Scientist: The target is a chalcone isomerase domain-containing protein from a Gammaproteobacteria bacterium: MRALCGALLLVLSNLASADLTQAGAGTARWGMFKVYDAQFFTEANISLEQALSEQTPARLELCYVRSLSVENFIEGALRALPKRLTIDLQHAVDRLHVAYQPVRQGDCYHLDYKPEQGTALILNGKTLVHIDTPGFKALYFGIWLGDQPLSAVLKRNLSAGLKP

The starting nanobody, numbered sequentially along its chain, is: QVQLVESGGGLVQAGGSLRLSCAASGYIENIYILGWFRQAPGKEREGVAAMSWRGPSTLYADSVKGRFTISRDKGKNTVYLQMDSLKPEDTATYYCAASLYEGDYGEYVQWGQGTQVTVSS

Where does it sit?

Colleague: On a site comprising the target's strand residues W30, F33 and V35, helix residues E71, N72, E75 and R79, and loops bearing G31, M32, R66 and Q148 to S151. All structures and binding effects here are computed from a predicted interface, not measured.

Scientist: The first round changes the binder with L59N in CDR2 and Y101I in CDR3. What happens?

Colleague: The predicted effect is negative, so the starting design remains the parent sequence. L59 lies against the target's W30, F33, R66 and L68, and Y101 against R79. The variant cannot be placed reliably, but polar asparagine plausibly suits that largely hydrophobic patch less than leucine.

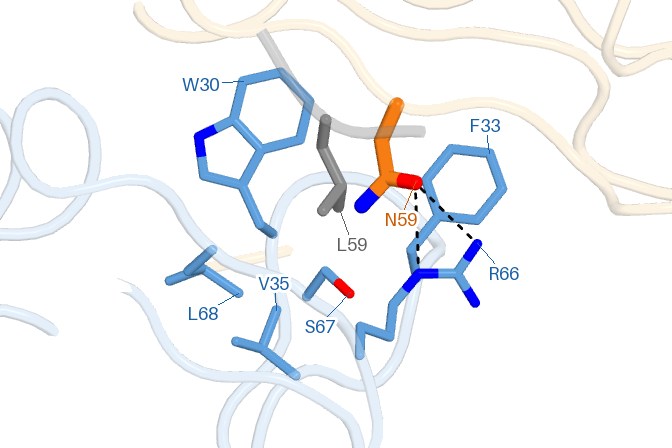
L59N near target W30, F33, R66 and L68, with the old side chain gray, the new one orange and target residues blue. Each close-up shows one of several predicted models, with close polar atoms joined by dashes; the text follows the consensus of the predictions, so the two can differ.

Scientist: What about Y101R with D104G, both in CDR3?

Colleague: Predicted binding is essentially unchanged, and neither is kept. R101 puts a positive charge near the target's R79, while G104 gives up aspartate's contact with S151 and its hydrogen bonds to the A152 and V153 backbone. Apparently neither original side chain is essential.

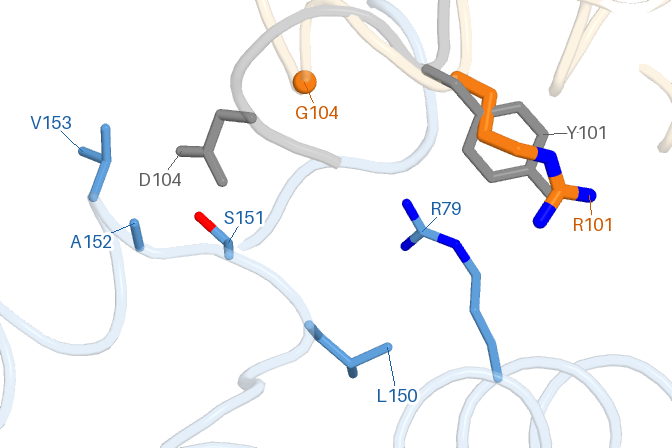
D104G and Y101R with target R79, S151, A152 and V153.

Scientist: And S57T in CDR2 with Y105L in CDR3?

Colleague: A large predicted gain, and this becomes the parent sequence. T57 retains serine's contact with the target's W30 and hydrogen bonds to N72 and E75, while adding a methyl group. L105 touches L150 as tyrosine does, but also meets R79 and forms a backbone hydrogen bond with G31. The binder's P56 now reaches E75, and its Y60 backbone bonds to R66. The fit may be closer overall, though the substitutions' effects cannot be separated.

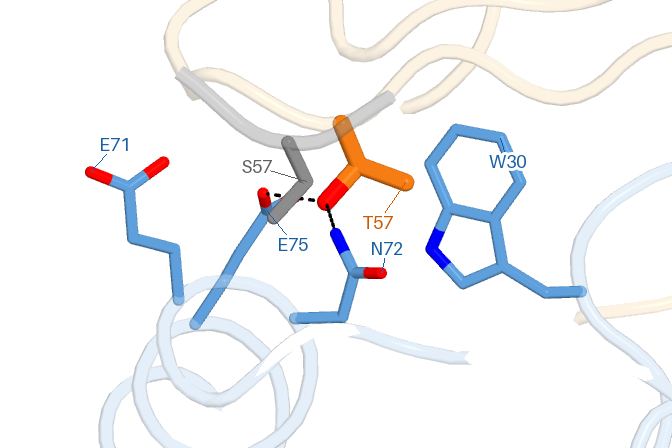
S57T beside target W30, E71, N72 and E75.

Scientist: Next come T57H, L59I and, in CDR3, G106L.

Colleague: The modelled interaction gets much weaker, so the parent sequence stays. The variant has no dependable placement from which to read contacts. Histidine may be too bulky for threonine's position among the target's W30, N72 and E75, but the changes at L59, against W30 and F33, and G106, near R29, could contribute.

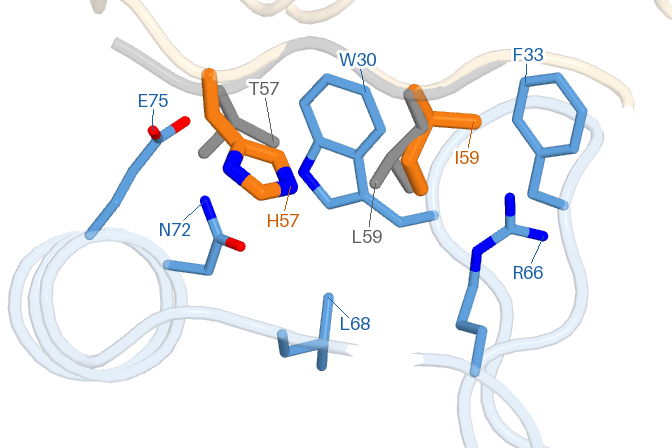
T57H and L59I, laid onto the earlier design's pose, with target W30, F33, N72 and E75.

Scientist: How do P56I in CDR2 and G106A fare?

Colleague: The calculation shows no real preference, and they are not adopted. I56 extends proline's contact with the target's E75 to E71, and A106 rests on R29, which glycine only grazes. Extra contact alone brings no evident benefit.

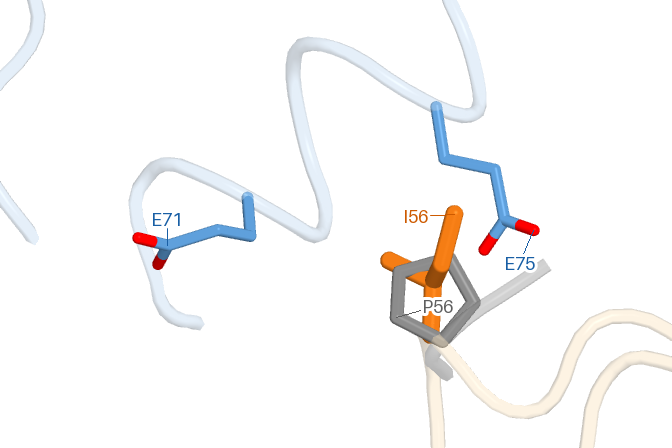
P56I next to target E71 and E75.

Scientist: Suppose CDR2 takes S52V and P56K.

Colleague: That is strongly disfavored by the calculation and set aside. V52 still touches the target's W30 but lacks the hydroxyl with which serine bonds to E75. K56 bonds to E75 through its backbone, forming no salt bridge, and the binder's Y32 loses its hydrogen bond to W30. The missing hydroxyl is a plausible cause.

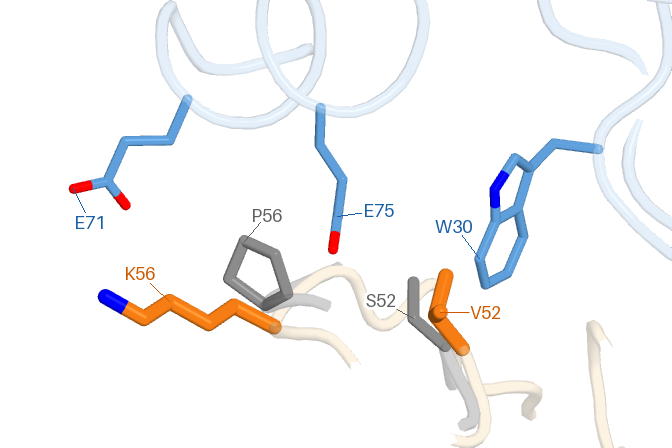
S52V and P56K with target W30, E71 and E75.

Scientist: What follows from Y32S in CDR1, G55N in CDR2 and L105G?

Colleague: A large predicted loss, leaving the parent sequence in place. Y32 bonds to the target's W30 and leans on R79, while L105 meets G31, R79 and L150. Their smaller replacements hold no lasting contact, and N55 only brushes R79. The binder shifts, losing hydrogen bonds from S52 to E75 and T57 to N72, which suggests that the larger side chains help seat it.

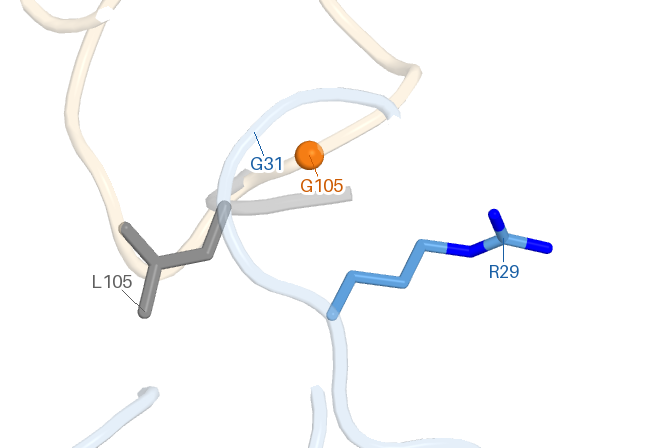
L105G near target R29 and G31, with the old binder laid onto the new pose.

Scientist: And M51L with S52R, in CDR2?

Colleague: This is a much poorer predicted binder and goes no further. Residue 51 hardly contacts the target's W30 in either form. R52 makes a salt bridge with E75 but also approaches positively charged R79, and the hydrogen bonds from Y32 to W30 and T57 to N72 disappear. Arginine's bulk and that repulsion may outweigh the salt bridge.

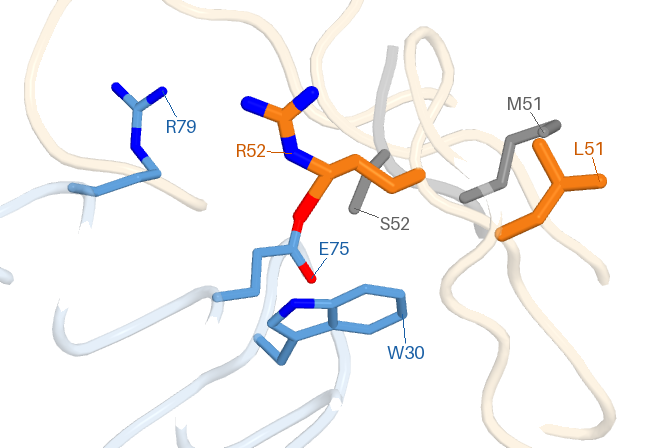
S52R and M51L with target W30, E75 and R79.

Scientist: Now Y32I, with L100F and G106R in CDR3.

Colleague: The modelled interaction gets weaker, so none is retained. I32 still meets the target's R79 but cannot make tyrosine's hydrogen bond to W30. F100 loses leucine's faint contact with R79, and R106 sits near the like charge of R29. The lost bond or the repulsion could be responsible.

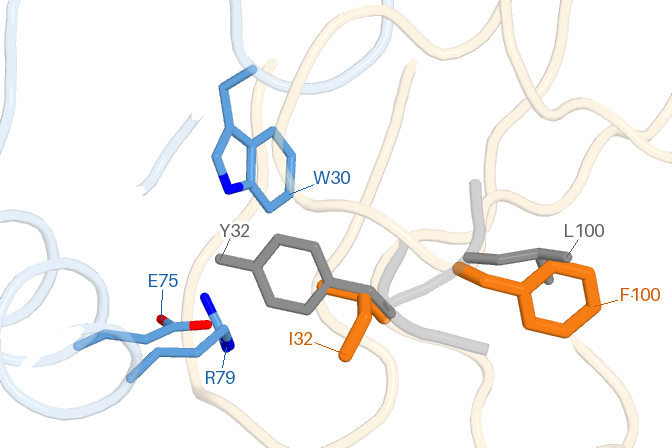
Y32I and L100F near target W30, E75 and R79.

Scientist: What if L100F comes with L59I and G106N?

Colleague: The predicted effect is neutral, and the parent sequence stands. I59 preserves leucine's contacts with the target's W30, F33 and R66, and F100 just skims R79. N106 adds hydrogen bonds to the backbone of R29, G31 and M32, perhaps offset by the binder's D104 leaving S151. L59I and L100F seem tolerable, which points to their partner substitutions in the earlier rounds.

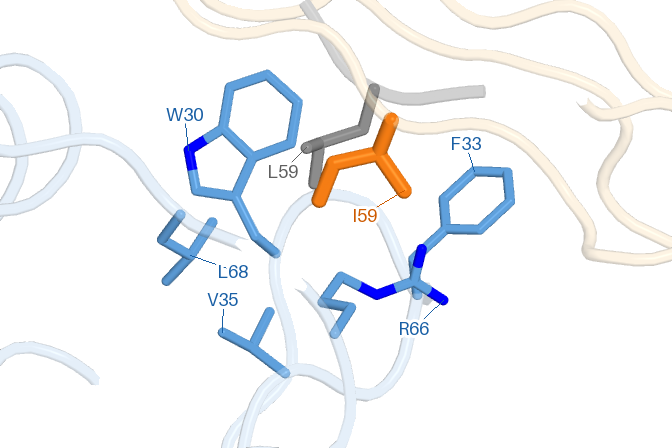
L59I with target W30, F33, V35, R66 and L68.

Scientist: How about P56N and G106H?

Colleague: They bring a predicted loss and are dropped. H106 rests on the target's R29, but N56 gives up proline's contact with E75 and scarcely reaches E71. Hydrogen bonds to E75 from S52 and the T57 backbone also go, as does Y32's to W30, so CDR2 may sit less well against the helix.

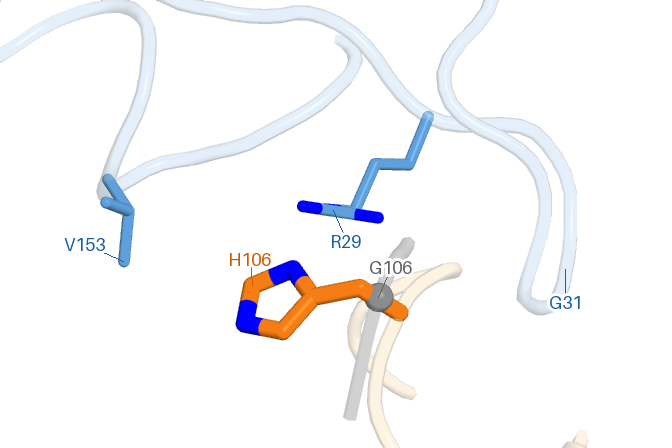
G106H near target R29, G31 and V153.

Scientist: Then N30S in CDR1, with Y101D and E107K in CDR3?

Colleague: Predicted binding stays about level, so the parent sequence holds. Binder positions 30 and 107 make no persistent contact before or after. D101 keeps the backbone hydrogen bond to the target's R79 and adds a salt bridge, possibly balanced by D104 losing its packing against S151, and L105 against L150.

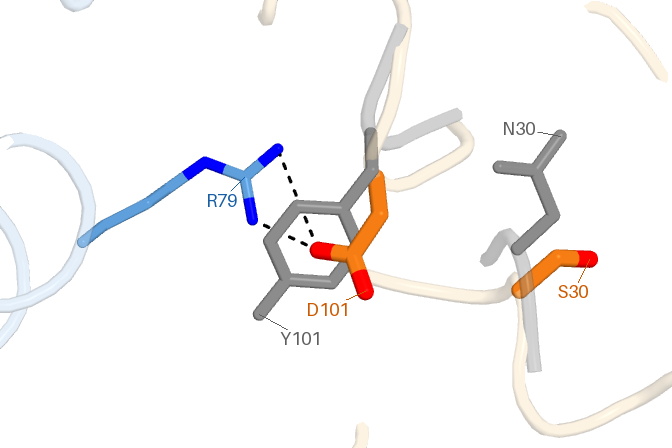
Y101D and N30S with target R79.

Scientist: What do G103H and Y108F do in CDR3?

Colleague: The predicted effect is positive, making this the new parent sequence. H103, like glycine, only grazes the target's R79. F108 keeps its ring against G31 and M32 but loses tyrosine's hydrogen bond to the M32 backbone, so that hydroxyl seems dispensable. The contacts do not explain the gain.

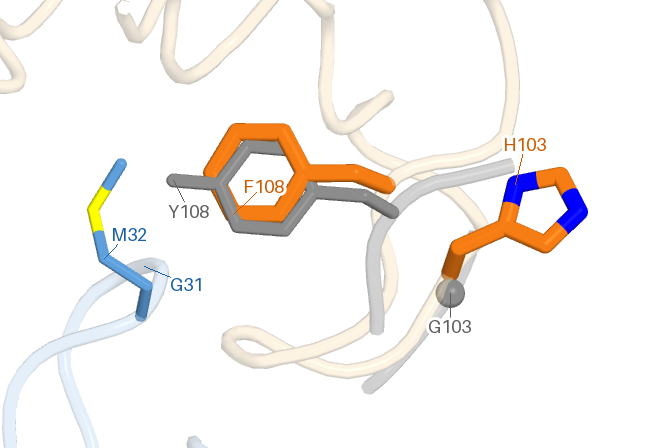
Y108F and G103H with target G31 and M32.

Scientist: And P56I and Y101D together, plus E102K in CDR3?

Colleague: The result is a better predicted binder, and all three join the parent sequence. I56 lies against the target's E71 and bonds to E75 through its backbone. D101 has no stable contact here; K102, replacing a glutamate that had none, takes over the backbone bond to R79. H103 now hydrogen-bonds to Q148 and the P149 backbone, while Y32 lets go of W30, E75 and R79. P56I and Y101D each appeared in neutral rounds, so E102K or the combination may help by rearranging CDR3.

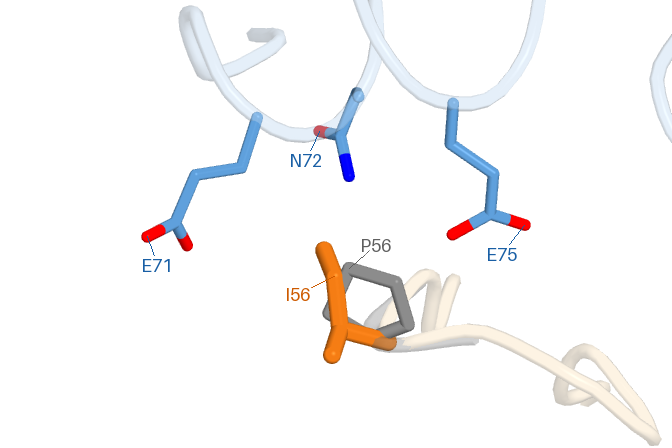
P56I beside target E71, N72 and E75.

Scientist: What about G35L in CDR1 with S52A?

Colleague: The calculation heavily disfavors the pair, and neither is kept. L35 reaches the target's G31, where glycine only skirts M32. A52 touches W30 but cannot make serine's hydrogen bond to E75, and the bonds from K102 to R79 and H103 to Q148 vanish. Crowding by leucine or the absent hydroxyl could explain it.

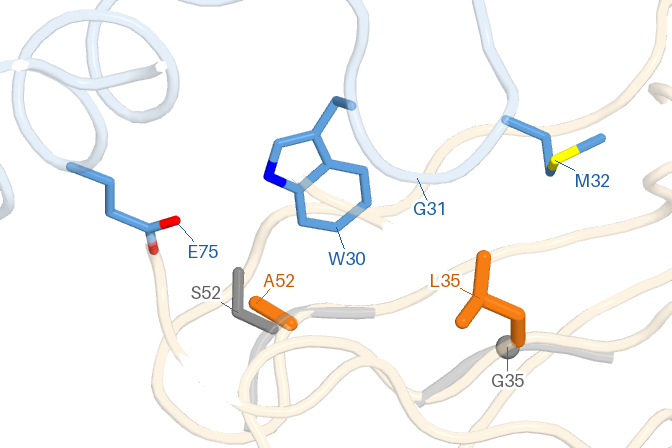
S52A and G35L with target W30, G31, M32 and E75.

Scientist: Which design comes out best overall?

Colleague: The one carrying P56I, S57T, Y101D, E102K, G103H, Y105L and Y108F, a far better predicted binder than the start, with a confidently modelled interface: QVQLVESGGGLVQAGGSLRLSCAASGYIENIYILGWFRQAPGKEREGVAAMSWRGITTLYADSVKGRFTISRDKGKNTVYLQMDSLKPEDTATYYCAASLDKHDLGEFVQWGQGTQVTVSS

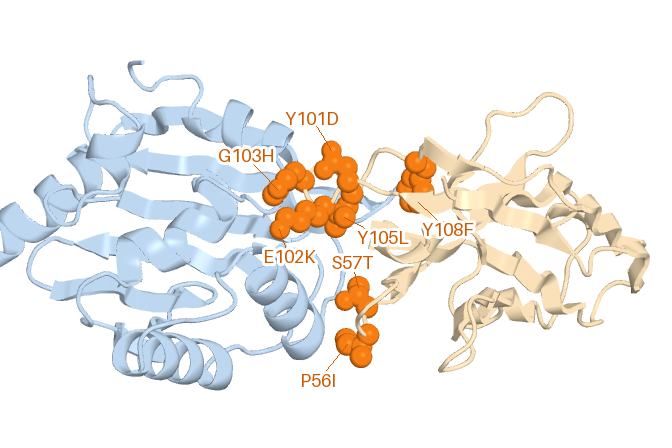
The whole final complex, with the target pale blue, the binder pale orange and side chains that differ from the start as orange spheres.

Scientist: So what does this target want from a binder?

Colleague: The predictions favor nonpolar cover for the target's W30, M32 and F33, supplied by the binder's I33, F37, A50, L59 and F108. At the target's helix they favor small hydroxyl side chains: S52 bonding to E75, and T57 to both N72 and E75. In CDR3, the favored arrangement has L105 against R79, the K102 backbone bonding to it, and H103 engaging Q148 and P149.

They argue against replacing S52, putting a bulky ring at 57 or a polar residue at 59, and shrinking Y32 or L105. Large residues at 35 and 106 also appear only in disfavored designs. These warnings are inferences, since every round combines substitutions. Added salt bridges bring no predicted gain in these rounds, whereas all the favored designs preserve the hydrogen bonds to E75 and the packing around W30.